Side-chain swaps in an antibody Fv modelled against TerB

The starting design is an antibody Fv set against a mostly helical face of the tellurite resistance protein TerB from Myxococcota, or possibly one domain of it. All structures and outcomes here are model predictions, and none has been checked by experiment.

Target sequence: MSADKQVLESLAFLYLTFGHSTDGQLAADEMRLLAAKLREWAPDTELGDIGELLRSTVASYKAADDKLGEARKITTGLKGTLDDEQLRKVLTDLESIAEADGKVVDEEKAFIEETRAGWF

Starting design: VH: EVKLEESGGGLVQPGGSMKLSCVASRFSFDFDPMNWVRQSPEKGLEWVAQIFQLSAWIATHYAESVKGRFTISRDDSKSSVYLQMNNLRAEDTGIYYCTGDEAENWGQGTLVTVSA VL: DIVMTQAAPSVPVTPGESVSISCRSSKSLTDFLGNNWLYWFLQRPGQSPQLLIYRASNRASGVPDRFSGSGSGTAFTLRISRVEAEDVGVYYCMQMHSAPYTFGAGTKLELK

In silico complex, binder last:
């Protein structure tokens, strides 16, 4: 089942927040996992279209003044949009992206647990 | 400020090939898309191609009018972006610019003339 | 493809006057965060396009404050207050909301 574009944009932004927050630089392993996870959500979408979605979402991420604040708004919106099984997949994706370089920082752990508590 | 310089244009016959180069003043890095835009009196400004690299994964996108004939590529070790143009047509004539993300910086352009 | 329309092909102006240039898009340029992916460029005779306004309302570095952008969704305006001789040229709008990115046909600013 392929997620619609608005959900994919929301997920990409949310997943970027975890990739960007690991050490102040973009971690290649986390970005590779981000692209793979988006492909899982949209298996019928061509790679060129996934690439454009990533480009536009990276541009939106760079443009956001309060990246963490936007990520929190996104988790609130996803609660109203996704079912419980899908919400659990989002949390699993976040854990995978956060662990991609072999480290999970305390802020990422806290965000995931806060989100889990708010969703369930 | 990033400075961009295009080169490689010139006169070419229909059906011919040409490769354009764009050199940037700083190293390219992941997540910075690069574009080619062309300009002609008949069509005005036209976006041609984009390359966006995400670590080992590369996304390219093309205007329908050039798909299958043009290939965008990059070589980060040379801070360069390329446009390989094959099977050129008269309507490909124009000034070709490279631009960075959000078209903040433009080079001076390189003229491509496709004429018999 | 998103069609960008600049209805006026030219606008005559007297130095010192203010002018507005309009641009419309065939689809909303607003993203899920509220950004409007509309850009304004000036091309002076014999030069490359120069970015003036990014994401509808933000002035690019080095652009005088007499240039301002406004609008959202499908309707956008570039305003130039106190026009100077150096402002003559062709003004283009462009969308970067969805590939293929597309440009308006341009509006030529001419001194009377």
């Amino acid at each position: 089942m392929s997620a619609d574009k608005q959900v994919l944009e929301s997920l990409a932004f949310l997943y970027l927040t975890f990739g960007h927050s690991t050490d102040g630089q973009l971690a290649a392993d986390e970005m590779r996992l981000l692209a793979a996870k988006l492909r899982e959500w949209a298996p019928d979408t061509e790679l060129g279209d996934i690439g454009e979605l990533l480009r536009s979402t990276v541009a939106s991420y760079k443009a956001a003044d309060d990246k963490l604040g936007e990520a929190r708004k996104i988790t609130t919106g996803l609660k109203g949009t996704l079912d419980d099984e899908q919400l659990r997949k989002v949390l699993t994706d976040l854990e995978s992206i956060a662990e991609a370089d072999g480290k999970v920082v305390d802020e990422e752990k806290a965000f995931i647990e806060e989100t889990r508590a708010g969703w369930f | 400020e990033v400075k961009l310089e295009e080169s490689g244009g010139g006169l070419v016959q229909p059906g011919g090939s040409m490769k354009l180069s764009c050199v940037a003043s700083r190293f390219s890095f992941d997540f910075d898309p690069m574009n080619w835009v062309r300009q002609s009196p008949e069509k005005g400004l036209e976006w041609v191609a984009q390359i966006f690299q995400l670590s080992a994964w590369i996304a390219t996108h093309y205007a329908e009018s050039v798909k299958g004939r043009f290939t965008i590529s990059r070589d980060d070790s040379k801070s360069s972006v390329y446009l390989q143009m094959n099977n050129l047509r008269a309507e490909d004539t124009g000034i070709y610019y490279c631009t960075g993300d959000e078209a903040e910086n433009w080079g001076q352009g390189t003229l491509v003339t496709v004429s018999a | 493809d998103i069609v960008m329309t600049q209805a006026a092909p030219s606008v005559p102006v007297t130095p010192g006057e203010s002018v507005s240039i309009s641009c419309r898009s065939s689809k909303s340029l607003t993203d899920f965060l509220g950004n409007n992916w509309l850009y304004w460029f000036l091309q002076r005779p014999g030069q490359s396009p120069q970015l003036l306004i990014y994401r509808a309302s933000n002035r690019a570095s080095g652009v005088p404050d007499r240039f301002s952008g406004s609008g959202s969704g499908t309707a956008f305006t570039l305003r130039i207050s106190r026009v100077e001789a150096e402002d003559v040229g062709v003004y283009y709008c462009m969308q970067m909301h969805s590939a293929p990115y597309t440009f308006g046909a341009g509006t030529k600013l001419e001194l009377k």

HC and LC denote the binder's heavy and light chains, each numbered sequentially. HC F31, F52 and L54 lie against a nonpolar patch formed by target L26, M31, L54 and V58. HC D32 pairs with target K62, and HC D101 with target R55. From the light chain, LC F32 and L33 cover target F13, while LC D31 hydrogen-bonds to target S60. Each trial is compared with the template, the best design up to that point.

Trial 1. HC F52G + HC L54E + LC F32D likely makes a far looser binder than the template. HC F52 lies across target L54, R55 and V58, HC L54 meets target M31 and L54, and LC F32 rests on target E9 and F13. The variant has no reliable pose. Stripping one ring and putting acids at two nonpolar contacts, one beside target E9, could each do harm.

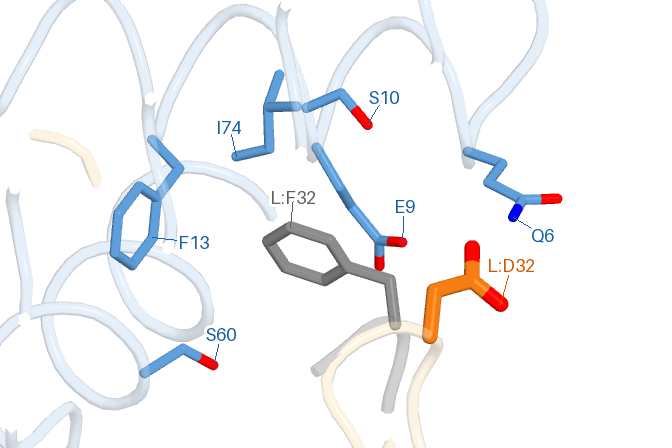
LC F32D laid onto the template's pose near target E9 and F13, with the old side chain gray, the new one orange and target residues blue. Throughout, dashed lines are the polar contacts of just the one model drawn; the discussion ignores those that don't recur across predictions.

Trial 2. With HC F31L + HC F52Y + HC S55Y, binding would probably be compromised. In the template, HC F31 contacts target L26, M31 and V58, while HC S55 sits by target A28 and hydrogen-bonds to target R32. The model cannot place the variant with confidence. A lost ring, an added hydroxyl and a bulky replacement for serine are all possible causes.

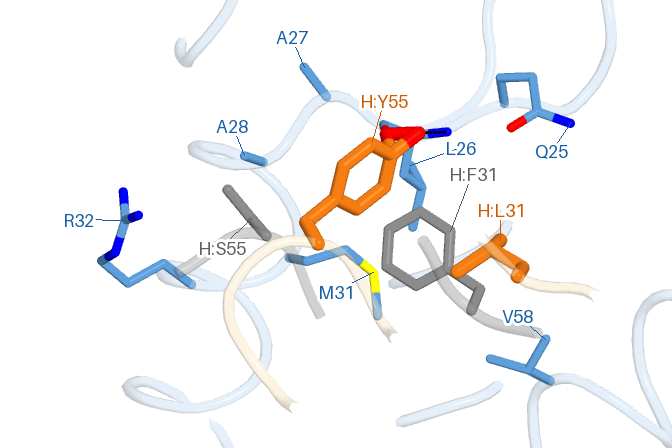
HC S55Y and HC F31L with target L26, A28, M31, R32 and V58.

Trial 3. The HC F31Y + HC D32S + LC A99L variant appears in the model to be a much weaker binder. Serine cannot keep the salt bridge from HC D32 to target K62, and tyrosine brings a hydroxyl toward the nonpolar neighbours of HC F31. LC A99 only grazes target E52 in the template. No dependable pose emerges, and the three effects cannot be separated.

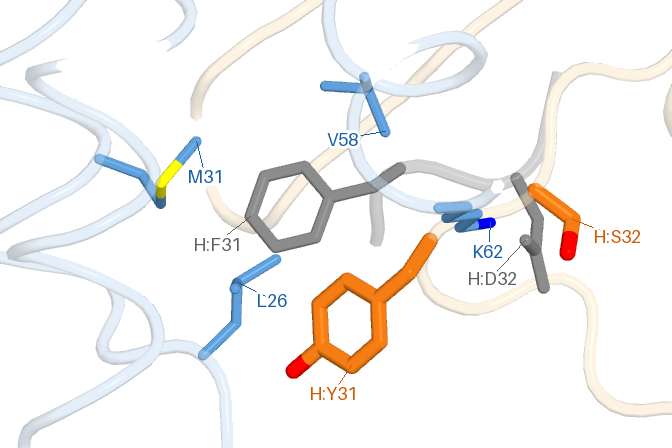
HC F31Y and HC D32S laid onto the template's pose, with target L26, M31, V58 and K62.

Trial 4. For HC F52T, the prediction is a binder far looser than the template. This CDR-H2 swap alone leaves the docking uncertain. Threonine is short and partly polar, so it presumably cannot cover the stretch of helix, target L54, R55 and V58, that the phenyl ring spans.

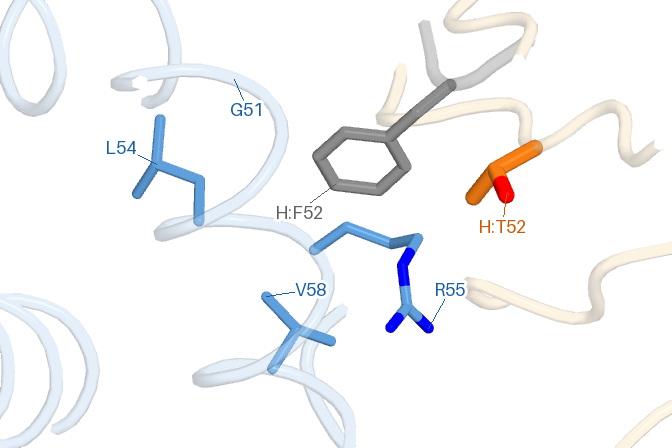
HC F52T with target G51, L54, R55 and V58.

Trial 5. LC R55M is predicted to weaken binding greatly. The CDR-L2 arginine rests against target A63, and with methionine the model finds no convincing pose. That modest contact does not explain so large an effect. The arginine's charge or its support of nearby loops may matter.

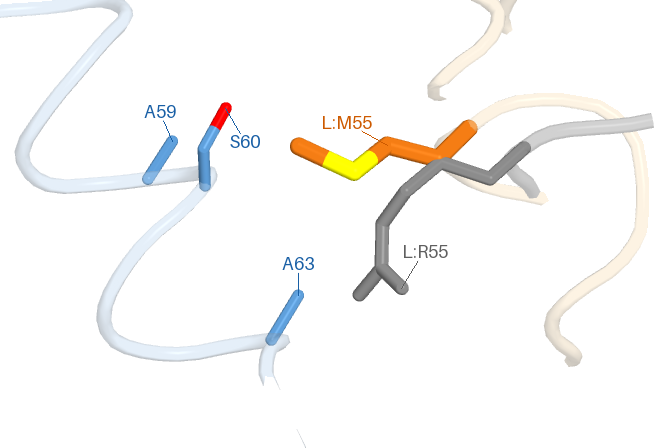
LC R55M with target A59, S60 and A63.

Trial 6. If the binder takes on HC D32R, its engagement with the target will likely be severely impaired. The CDR-H1 aspartate forms a salt bridge with target K62, and the variant has no settled pose. Reversing the charge probably turns that attraction into repulsion.

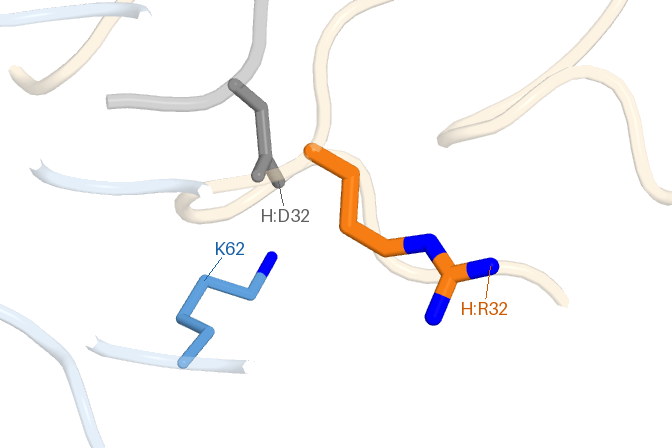
HC D32R with target K62.

Trial 7. HC F31P + HC F52Y + LC N35S likely gives a much looser binder. Both HC phenylalanines contact target V58 in the template, whereas LC N35 merely brushes target S60 and A63. The variant cannot be placed reliably. Proline removes a ring and constrains CDR-H1, and HC F52Y recurs from trial 2, but no swap is tested alone.

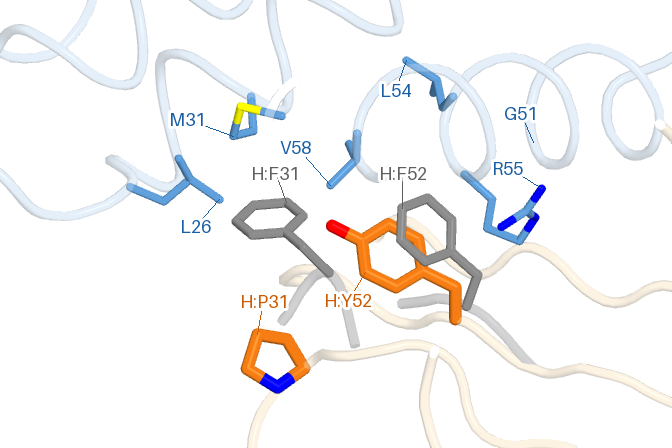
HC F52Y and HC F31P laid onto the template's pose, with target L26, M31, L54, R55 and V58.

Trial 8. With HC F31W + HC W57F + LC M96Y, binding would probably be greatly improved. HC W31 keeps target V58 and exchanges target L26 and M31 for L16, H20 and Y61. HC F57 retains target L47 and trades target I50 for G51 and L54. LC Y96 leans on target R55, where methionine made a backbone hydrogen bond. The broader indole plausibly fills its site better, though the gain belongs to the set. All three swaps enter the template.

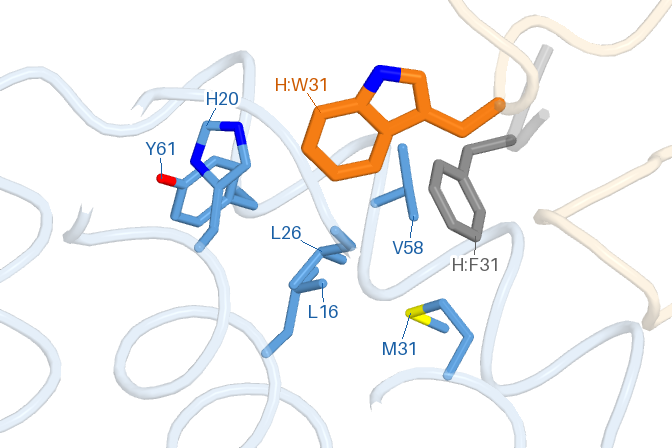
HC F31W with target L16, H20, L26, M31, V58 and Y61.

Trial 9. The LC F32Q variant, as modelled, looks like a far weaker binder. In the new template this CDR-L1 ring nestles among target E9, S10, F13 and I74, and with glutamine the pose becomes uncertain. A flexible amide is probably a poor substitute for a flat nonpolar face against target F13.

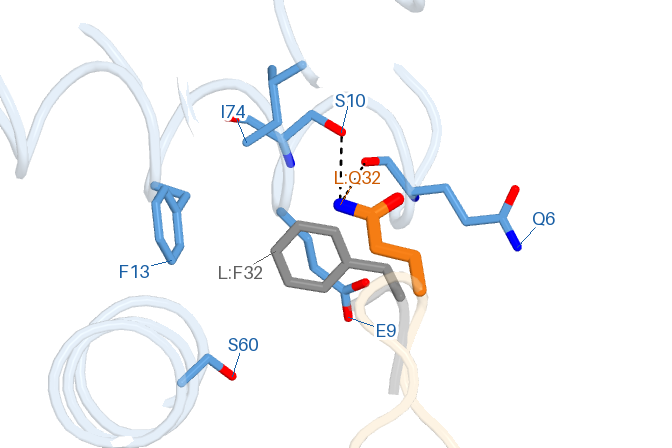
LC F32Q with target E9, S10, F13 and I74.

Trial 10. For LC D31S + LC F32V, the expected result is much looser binding. The aspartate hydrogen-bonds to target S60, next to the ring's contact with target F13, and the variant yields no trustworthy pose. Valine keeps the nonpolar character but has less reach, and serine may be too short for the hydrogen bond. Either could be responsible.

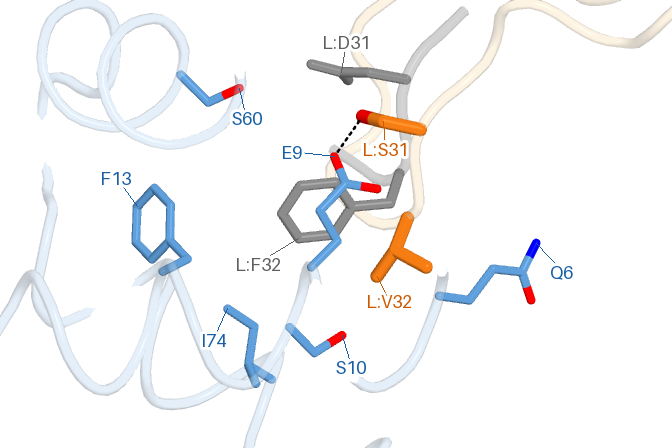
LC F32V and LC D31S with target E9, F13, S60 and I74.

Trial 11. LC Y96L + LC A99L is predicted to strengthen binding. In CDR-L3, LC L96 largely gives up the tyrosine's contact with target R55, while LC L99 settles against target E52, which alanine hardly reached. Leucine may suit the carbon portion of that glutamate, but neither swap is isolated. LC A99L also appears in trial 3, where its companions may have masked any benefit. Both leucines are carried forward.

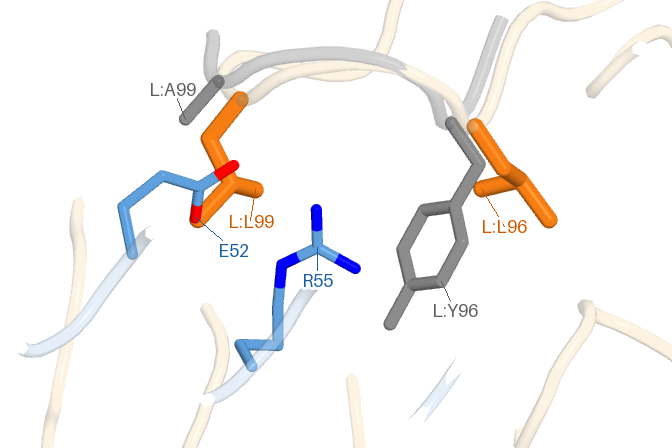
LC A99L and LC Y96L with target E52 and R55.

Trial 12. If the binder takes on HC W31T, engagement will likely be impaired. The tryptophan contacts target L16, H20, V58 and Y61 and makes a backbone hydrogen bond with target K62, whereas threonine holds no lasting contact. CDR-H2 also adjusts: HC L54 leaves target L26 and V58, HC F57 moves from target M31 to L47, and HC S55 gains target A28. The large ring seems to help seat the neighbouring loop as well as its own.

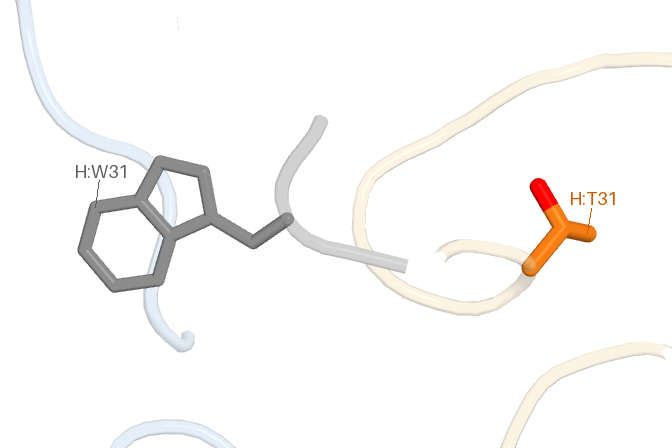
HC W31T with the previous binder laid onto the new pose, and no target residue near enough to draw.

Trial 13. HC W31E + HC D101S + LC F32R likely makes a far looser binder. Charges replace the rings that meet target Y61 and F13, and serine removes the salt bridge from HC D101, whose partner in this template is target K62. No credible pose remains. The rings have already proved sensitive in single swaps, so this trial says little about HC D101 itself.

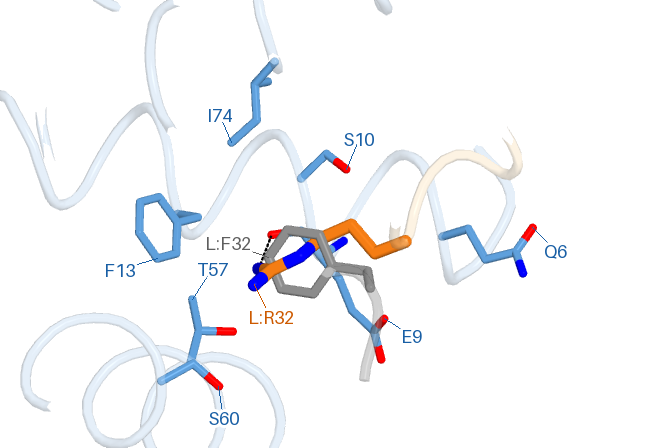
LC F32R with target E9, F13, T57 and I74.

Trial 14. With HC F52L + LC Y101R, binding would probably be badly compromised. HC L52 touches target G51 in place of L54, R55 and V58. LC Y101 lies against target R55 and hydrogen-bonds to it, whereas arginine brings a like charge close. The pose shifts, and HC W31 loses target L16, H20 and Y61. New contacts, including HC W31 with target M31 and a hydrogen bond from HC Q50 to target E52, apparently do not compensate. Repulsion and lost coverage may both contribute.

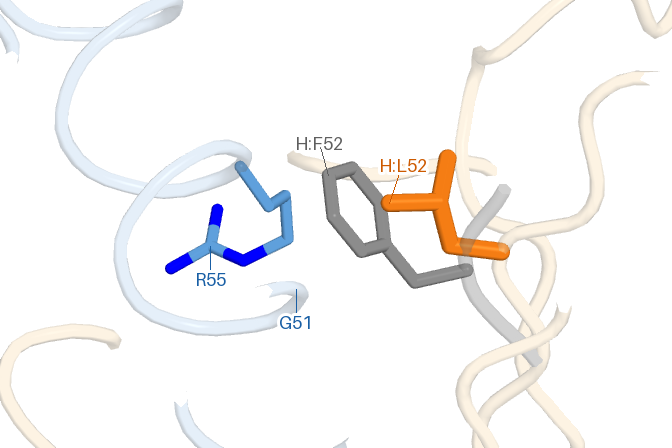
HC F52L with target G51 and R55, the previous binder laid onto the new pose.

Trial 15. The HC S55R variant comes out of the model as a much weaker binder. Serine hydrogen-bonds to the backbone of target L26 and A28 and touches target L26 and M31. Arginine keeps the L26 bond, adds one to target Q25, and contacts target A28 and M31, so the local contacts do not explain the drop. Elsewhere, HC L54 loses target V58, HC F57 loses target M31, and LC W37 loses target A63. The long side chain may nudge the binder off its seat.

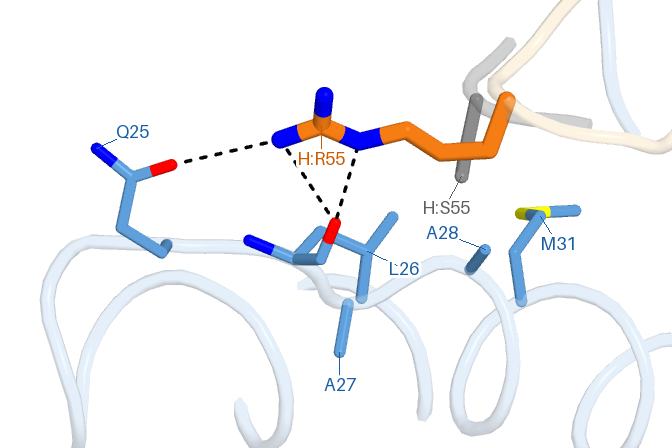
HC S55R with target Q25, L26, A28 and M31.

Trial 16. For HC A56P, the prediction is tighter binding than the template. Alanine touches only target A28, while proline reaches M31 and R32 as well. HC F57 gains target R32 and A35, and HC W31 gains target M31. In exchange, HC W31 loses target H20, HC F52 loses target L54, and HC L54 loses target L26. Proline probably adds compact nonpolar surface and stiffens CDR-H2 in a shape that suits this helix. It joins the template.

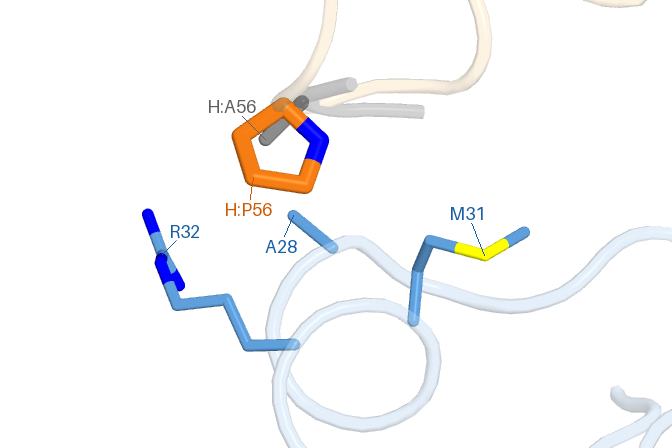
HC A56P with target A28, M31 and R32.

Trial 17. HC F57V + LC D31S is predicted to weaken binding sharply. Of the ring's partners, target M31, R32 and A35, valine retains only M31. LC S31 has no persistent contact where aspartate bonded to target S60. HC P33 gains target R55, but HC W31 loses target Q25, HC L54 loses target V58, and LC W37 loses target A63. Shortening a side chain on each chain seems to loosen both sides of the interface, in unknown shares.

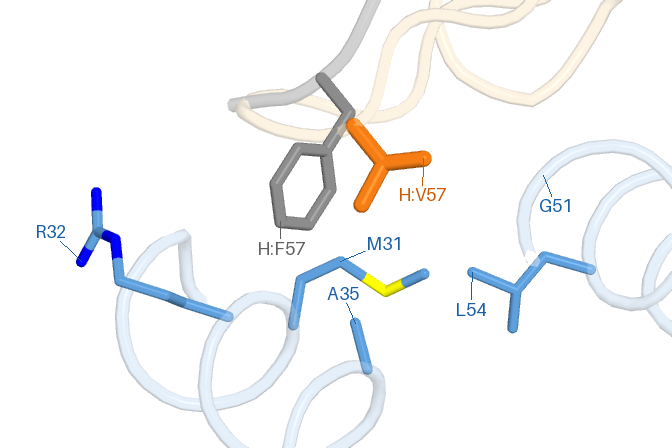
HC F57V with target M31, R32 and A35.

The best design overall is that of trial 16, carrying HC F31W + HC A56P + HC W57F + LC M96L + LC A99L. It is predicted to bind far better than the start, with a confidently modelled interface.

Final design: VH: EVKLEESGGGLVQPGGSMKLSCVASRFSFDWDPMNWVRQSPEKGLEWVAQIFQLSPFIATHYAESVKGRFTISRDDSKSSVYLQMNNLRAEDTGIYYCTGDEAENWGQGTLVTVSA VL: DIVMTQAAPSVPVTPGESVSISCRSSKSLTDFLGNNWLYWFLQRPGQSPQLLIYRASNRASGVPDRFSGSGSGTAFTLRISRVEAEDVGVYYCMQLHSLPYTFGAGTKLELK

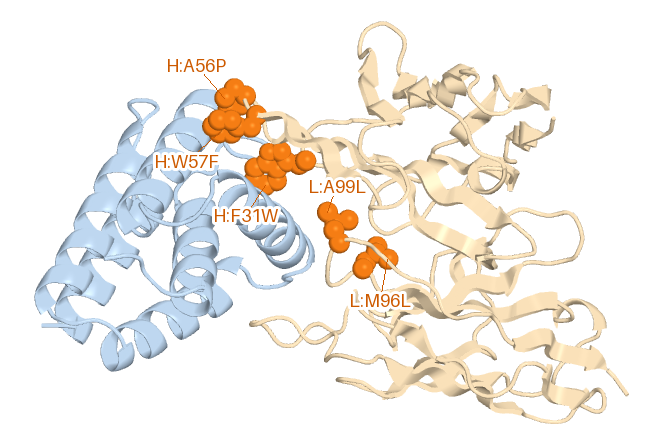
The whole final complex, with the target pale blue, the binder pale orange and side chains that differ from the start as orange spheres.

The predictions favor a binder that lays aromatic rings on this target's helices. Single swaps support tryptophan at HC 31, among target L16, L26, M31, V58 and Y61, and phenylalanine both at HC 52, over target R55 and V58, and at LC 32, against target F13. CDR-H2 does best with a small serine at HC 55 and proline at HC 56, flanked by HC L54 and F57 around target M31. Leucines at LC 96 and 99 are favored as a pair, with LC L99 ending up against target R55.

Among polar contacts, the predictions favor an acid at HC 32 facing target K62 and the retention of LC R55. HC D101 by target K62, LC D31 by target S60 and LC Y101 by target R55 also look worth keeping, though they were changed only alongside other swaps. The changes to avoid are shrinking the rings or making them polar, crowding HC 55, and pointing positive charge at target K62 or R55.